# Changing a minibinder against a bacterial DUF503 domain-containing protein

The target is a bacterial DUF503 domain-containing protein: MRVNCSGNPGVKNKKRKIENRMLLGICTINLYFPDSHSLKDKRSIIKSIKLRIRNNFNVSVSEINNYDLWKNTTLGIACIGNEKRYLNGVLNEVIKFIENQNKLQVINFKTTIL

The starting minibinder is: MSRRERKRRVDAFFDELGEAEEPVEVPEGFEGEDDRLAGAALRYLVFAERGLWSPEEEARVWERLRAEVEEARR

The two are predicted to dock like this:
Amino acid sequence: MRVNCSGNPGVKNKKRKIENRMLLGICTINLYFPDSHSLKDKRSIIKSIKLRIRNNFNVSVSEINNYDLWKNTTLGIACIGNEKRYLNGVLNEVIKFIENQNKLQVINFKTTIL
Amino acid sequence: MSRRERKRRVDAFFDELGEAEEPVEVPEGFEGEDDRLAGAALRYLVFAERGLWSPEEEARVWERLRAEVEEARR
């Protein structure tokens, strides 16, 4: 039985630097709108999606590129938390939420955690 | 201020950010540092995604964002 390698309670040189770290998760998501025939069509869909994301998740969302194209856009998502697993989980759920929306397809996405 | 008014200000800022060609300031009335950091992060993504910075400028802005996150940890 391998025991008690943890004999030093309460004396860690760098505990305060490890604890309570604030992390920033960001995600870029490229979208395609196969049935969009105008900027107005696309903007209506995006407005609805941004609202639903904001209402269902504690994240920030902005259209960050391609807002002038009628079949494509790029969304940016930002989330604050204290663990990478939490941030990856939230961002993955947002991506899945977006993937389940009508009238769009997720082309790709990229997640970065600071 | 009401929850509806705060939400409109936050939503308006993030909607406005996608149209900006220059840095916009994060409103002081956001819900503290979380909204400010999210603003800085999305601002970085807007300009990086559009390819508006040289590689050196992008790296500097990226490091500034990292520094802001680290400052917020204090």

All structures and binding outcomes here are computed predictions, not measurements.

1. Is it correct to say that p.Asp11Gly + p.Glu49Ser + p.Trp62Phe outperforms the starting design? The binder's Asp11 forms a salt bridge with target Arg54, its Glu49 meets target Ile64, Asn65 and Thr74, and its Trp62 lies against target Ile26, Thr112 and Leu114. No; the variant is predicted to bind far worse. It cannot be placed reliably on the target. All three side chains shrink, so lost contact is a likely cause.

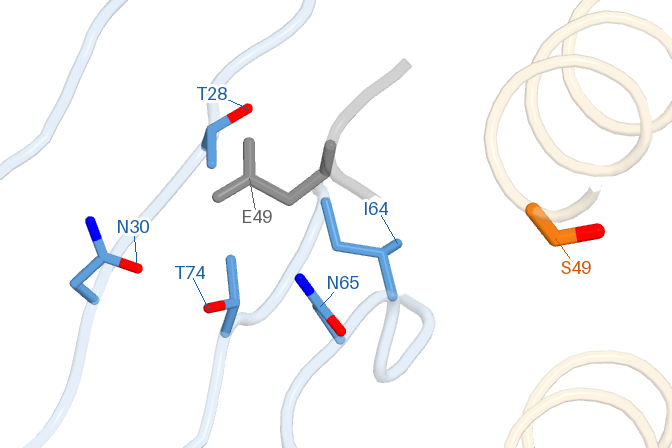
The change p.Glu49Ser is overlaid on the starting pose, with the old side chain gray, the new one orange, and target Ile64, Asn65 and Thr74 blue. In every panel, a dashed line is a polar contact in that particular model; the text goes by what most predictions agree on, which may be fewer bonds.

2. Does p.Val46Met + p.Glu49Phe + p.Val69Met favor binding or disfavor it? Binder Val46 and Glu49 both touch target Ile64, with Glu49 also making a backbone hydrogen bond to target Asn65, and binder Val69 touches target Leu24. The prediction strongly disfavors it. No dependable complex emerges, perhaps because the larger side chains crowd surfaces that already fit together.

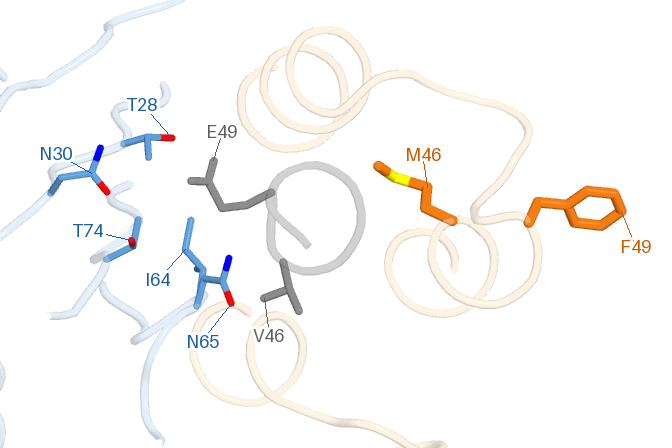
The changes p.Val46Met + p.Glu49Phe are overlaid on the starting pose near target Ile64, Asn65 and Thr74.

3. What is the binding verdict on p.Asp15Ile + p.Ala72Gln + p.Arg73Met? Binder Asp15 forms salt bridges with target Lys50 and Arg54, and binder Ala72 grazes target Met22. Binder Arg73 rests on target Arg21 and Met22 and hydrogen-bonds to the target backbone at Met22 and Leu114. Unfavorable: predicted binding is much weaker. The new contacts are uncertain, but neither isoleucine nor methionine can reproduce those polar interactions, which may explain the loss.

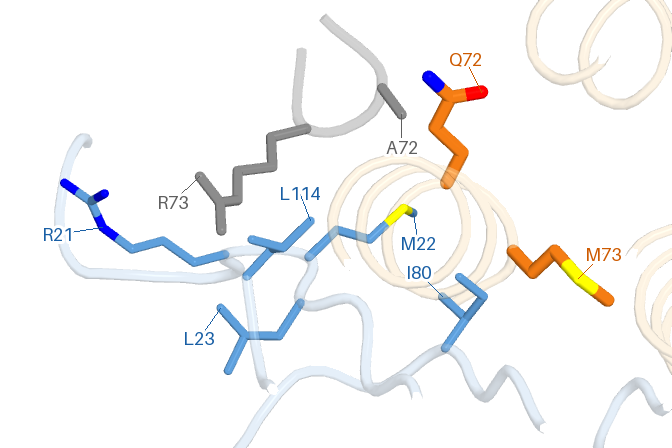
The changes p.Ala72Gln + p.Arg73Met are overlaid on the starting pose near target Arg21, Met22 and Leu114.

4. Does p.Asp15Ser + p.Ala38Ser + p.Arg66His outperform the starting design? The binder's Asp15 pairs with target Lys50 and Arg54, its Ala38 brushes target Ser60 and Ala78, and its Arg66 leans on target Leu114. No; it is predicted to underperform by a wide margin, with no settled position on the target. Losing the charge at binder position 15 is again a plausible cause, although either accompanying change could contribute.

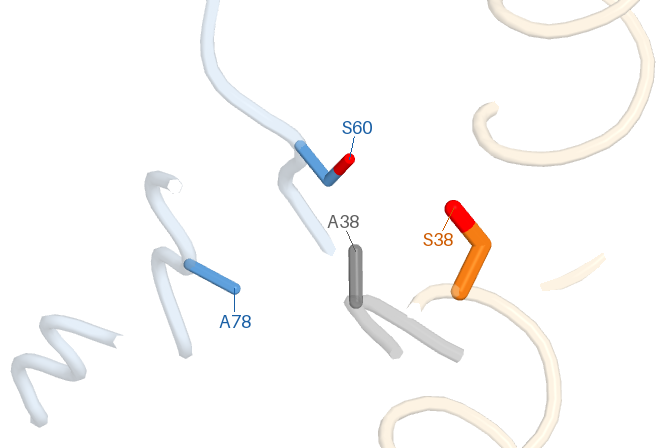
The change p.Ala38Ser is overlaid on the starting pose beside target Ser60 and Ala78.

5. Does p.Arg73Leu alone help binding or hinder it? Binder Arg73 lies along target Arg21 and Met22 while hydrogen-bonding to the target backbone. The change greatly hinders predicted binding, and the contacts can no longer be assigned. Leucine is shorter than arginine and its side chain donates no hydrogen bonds, so this position probably needs reach, a polar tip or both.

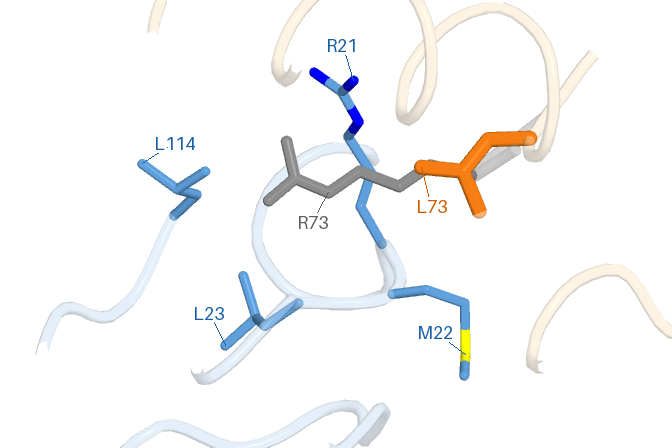
The change p.Arg73Leu is shown with target Arg21, Met22, Leu23 and Leu114.

6. What is the verdict on p.Leu17Trp + p.Gly18His + p.Asp34Phe? Binder Leu17 and Gly18 skim target Ser62, with Gly18 also close to target Glu63 and Tyr67, while binder Asp34 contacts target Ile80. Unfavorable: computed binding is far weaker. The model finds no convincing arrangement, possibly because at least one of the new rings is too bulky for its site.

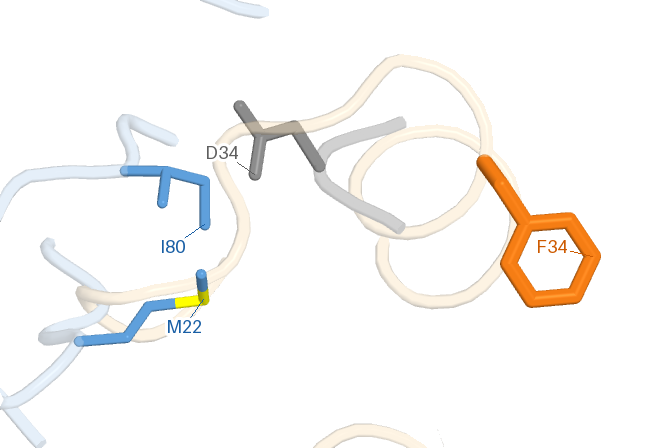
The change p.Asp34Phe is overlaid on the starting pose beside target Met22 and Ile80.

7. Is it correct to say that p.Lys7Ala improves on the starting design? Lys7, in the binder's first helix, makes only glancing contact with target Arg54. No; predicted binding is far worse, and the binder's placement becomes uncertain. So faint a contact does not explain so large a loss.

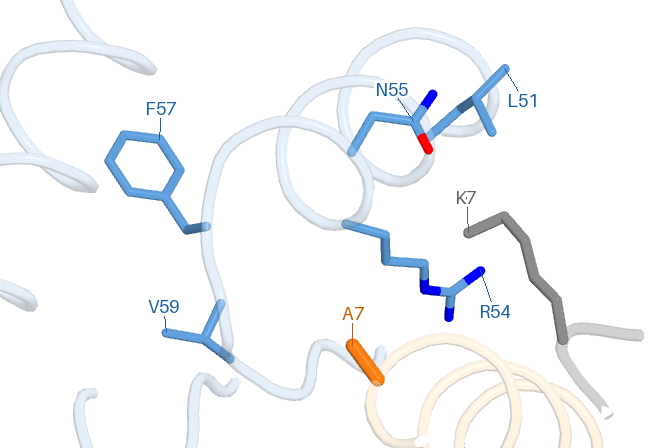
The change p.Lys7Ala is overlaid on the starting pose near target Leu51, Arg54 and Asn55.

8. Does p.Glu49Val + p.Arg66Tyr + p.Arg73Lys favor binding or disfavor it? The binder's Glu49 meets target Ile64, Asn65 and Thr74, its Arg66 touches target Leu114, and its Arg73 bonds to the target backbone. It heavily disfavors binding in the model, leaving no trustworthy structure. Lysine keeps the positive charge but lacks arginine's broad hydrogen-bonding group. That may matter, though the effect cannot be separated from the other two changes.

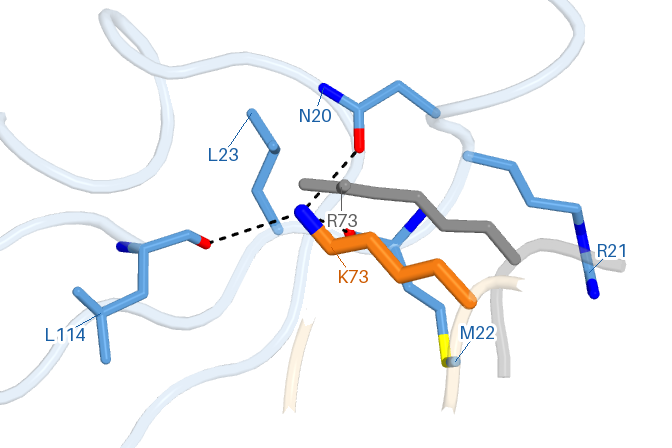
The change p.Arg73Lys is shown with target Arg21, Met22 and Leu114.

9. What is the binding verdict on p.Asp11Ser? Asp11, in the binder's first helix, sits against target Arg54 and forms a salt bridge with it. Unfavorable: much weaker binding is expected. The resulting interface is unresolved, but serine may simply be too short to engage the arginine well.

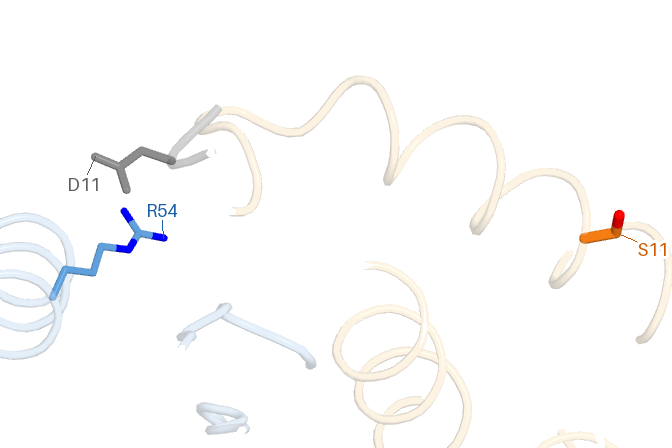
The change p.Asp11Ser is overlaid on the starting pose beside target Arg54.

10. Does p.Asp34Glu outperform the starting design? Asp34, in the binder's second helix, rests on target Ile80. Yes; it is predicted to bind better. Binder Glu34 touches the same isoleucine, and its extra methylene group may fit that nonpolar side chain more comfortably while letting the charge reach water. The change is carried forward, making this the best design so far.

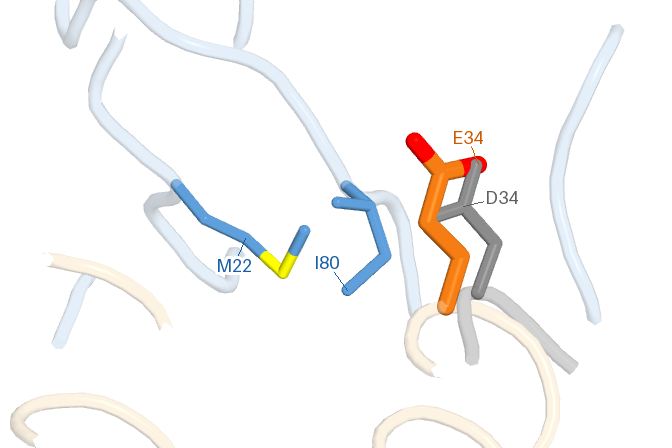
The change p.Asp34Glu is shown with target Met22 and Ile80.

11. Does p.Leu42Ile help or hinder the best design so far? Leu42, in the binder's second helix, lies across the target's strands at Ser60, Val61, Gly76, Ile77 and Ala78. It hinders predicted binding. Binder Ile42 keeps target Gly76, Ile77 and Ala78 but loses Ser60 and Val61. Elsewhere, binder Leu45 loses target Ile64, while binder Trp62 gains target Thr112. Isoleucine branches closer to the backbone than leucine, which probably makes it less able to span both strands.

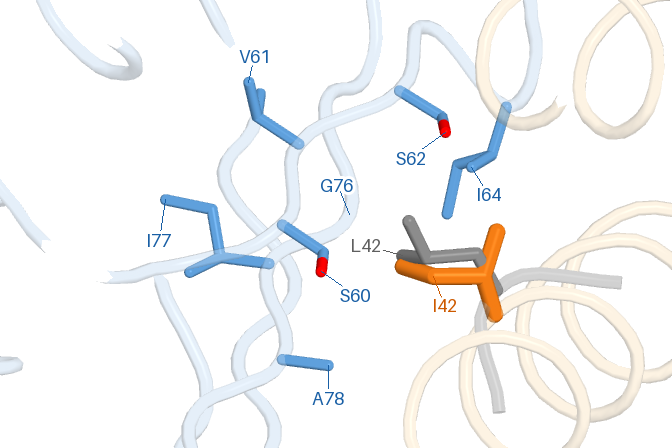
The change p.Leu42Ile is shown with target Ser60, Val61, Gly76, Ile77 and Ala78.

12. What is the verdict on p.Gly18Ala + p.Ala41Gly + p.Glu49Arg? The binder's Gly18 now grazes target Ser62, Glu63 and Asn66, its Ala41 touches target Leu24, and its Glu49 meets target Ile64 and Asn65. Unfavorable: predicted binding falls far below the best design so far, with no clear docking position. Glycine at binder position 41 may remove a contact and loosen the helix, and the charge reversal at 49 may also be costly.

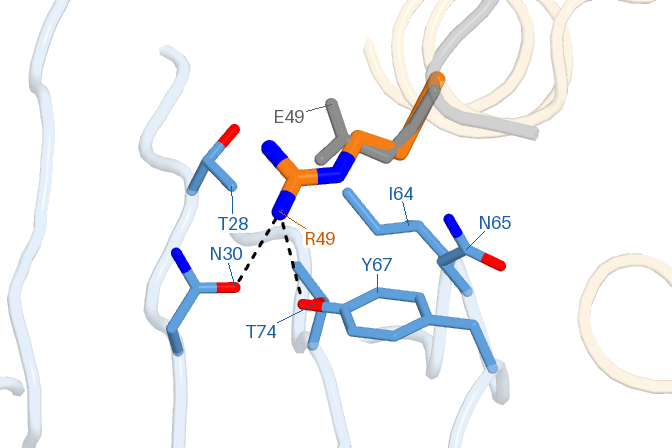
The change p.Glu49Arg is shown with target Ile64, Asn65, Tyr67 and Thr74.

13. Is it correct to say that p.Leu17Ser + p.Leu45Phe + p.Arg73Val outperforms the best design so far? The binder's Leu17 brushes target Ser62, its Leu45 sits against target Ile26 and Ile64, and its Arg73 contacts target Arg21. No; it fares far worse in the prediction, and its contacts cannot be read reliably. Losing binder Arg73 could be enough, given the result with leucine there, but the phenylalanine may also crowd the target's strands.

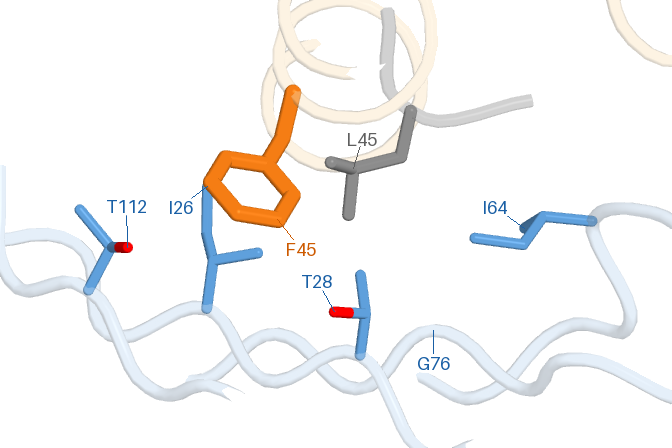
The change p.Leu45Phe is shown with target Ile26, Thr28 and Ile64.

14. Does p.Val10Ala + p.Glu16Arg + p.Gly29Asp favor binding or disfavor it? Val10 and Glu16 lie in the binder's first helix and Gly29 in one of its loops, and none touches the target consistently. It favors binding, according to the model. The new residues also make no lasting target contact, although binder Leu42 now reaches target Ser62. The benefit may be indirect, perhaps through the binder's own fold, and no single change can be credited. All three join the best design so far.

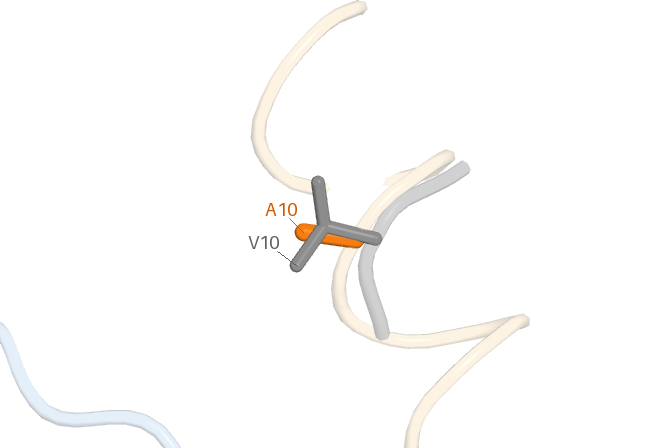
The change p.Val10Ala is shown, with no target residue near enough to draw.

15. What is the binding verdict on p.Asp11Asn + p.Gly18Ala? Binder Asp11 forms a salt bridge with target Arg54, and binder Gly18 only skims target Ser62, Glu63 and Asn66. Favorable: predicted binding is stronger, and both changes are kept. Binder Asn11 still lies against target Arg54 and hydrogen-bonds to it, suggesting that a polar group of similar length can stand in for the charge. Binder Ala18 contacts target Glu63 and makes a backbone hydrogen bond to target Asn66, while binder Arg66 regains target Leu114. Either change, or both, could account for the gain.

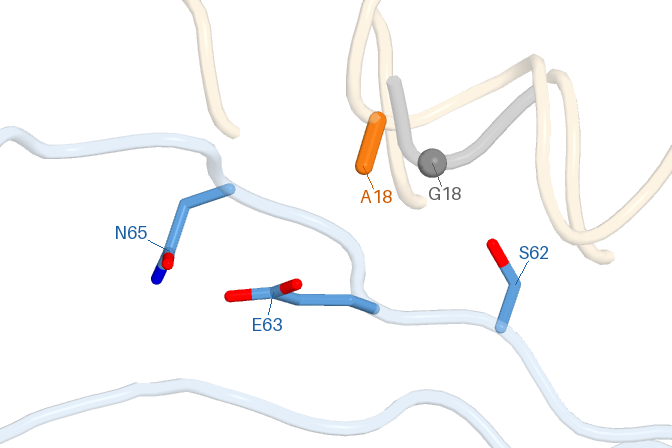
The change p.Gly18Ala is shown with target Ser62, Glu63 and Asn65.

16. Does p.Leu42Ala + p.Leu45Ala outperform the best design so far? Binder Leu42 covers target Ser60 to Ser62 and Gly76 to Ala78, and binder Leu45 meets target Ile26, Thr28 and Ile64. No; it is expected to bind far more weakly, and no well-defined complex results. Two methyl groups probably cannot fill the space the leucines occupy against the target's strands.

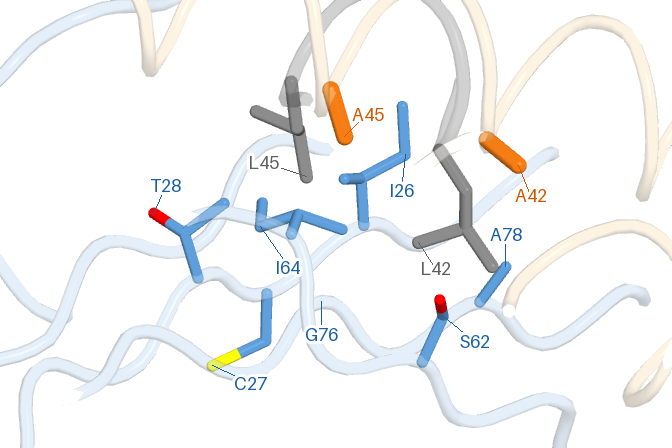
The changes p.Leu42Ala + p.Leu45Ala are shown with target Ile26, Ser62, Ile64, Gly76 and Ala78.

17. Does p.Arg50Gln + p.Leu65Phe help binding or hinder it? Binder Arg50 lightly touches target Ile64 and Asn66, while Leu65, in the binder's third helix, nestles against target Leu24 and Leu114. It sharply hinders predicted binding relative to the best design so far, leaving the binder's position in doubt. A rigid ring may fit poorly against the two target leucines, although the loss of the arginine cannot be ruled out as the cause.

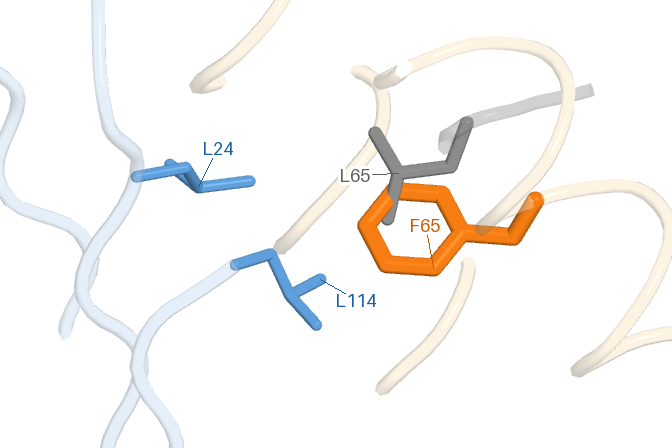
The change p.Leu65Phe is shown with target Leu24 and Leu114.

The best design overall comes from variant 15 and carries p.Val10Ala + p.Asp11Asn + p.Glu16Arg + p.Gly18Ala + p.Gly29Asp + p.Asp34Glu. It is predicted to bind far better than the starting design, with a confidently modelled interface.

Its sequence is: MSRRERKRRANAFFDRLAEAEEPVEVPEDFEGEEDRLAGAALRYLVFAERGLWSPEEEARVWERLRAEVEEARR

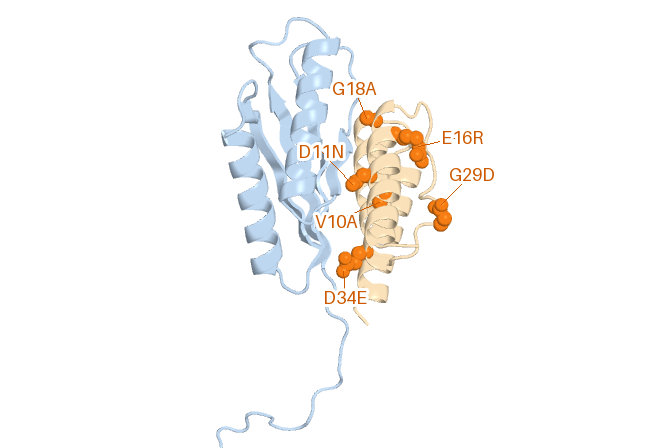
The whole final complex shows the target in pale blue, the binder in pale orange, and side chains that differ from the start as orange spheres.

Against this target, the predictions favor closely fitted nonpolar side chains over the strands. Binder Leu42 spans target Ser60 to Ser62 and Gly76 to Ala78, and even isoleucine serves less well there. Binder Ala41, Leu45 and Val46 extend the patch over target Leu24, Ile26 and Ile64, while binder Trp62, Leu65 and Val69 together cover target Leu24, Ile26 and Leu114. Binder Leu37 and Glu34 meet target Ile80, with glutamate preferred to aspartate at 34.

Around this patch, the predictions favor polar side chains that reach their partners. The binder has Asn11 or Asp11 facing target Arg54, an acidic Asp15 facing target Lys50 and Arg54, and Arg73 bonding to the target backbone at Met22 and Leu114. Binder Phe14 and a small Ala18 line target Ser60, Ser62 and Glu63, though Phe14 is untested and Ala18 is never tested alone.

The predictions argue against serine at binder position 11, replacing binder Arg73, and trimming the second helix's Leu42 and Leu45 together. Every variant that introduces an aromatic residue or replaces binder Glu49 also does far worse in the model, always alongside other changes. Binder residues with little or no target contact deserve care too: the predictions favor keeping Lys7, and adopting Ala10, Arg16 and Asp29 as a group.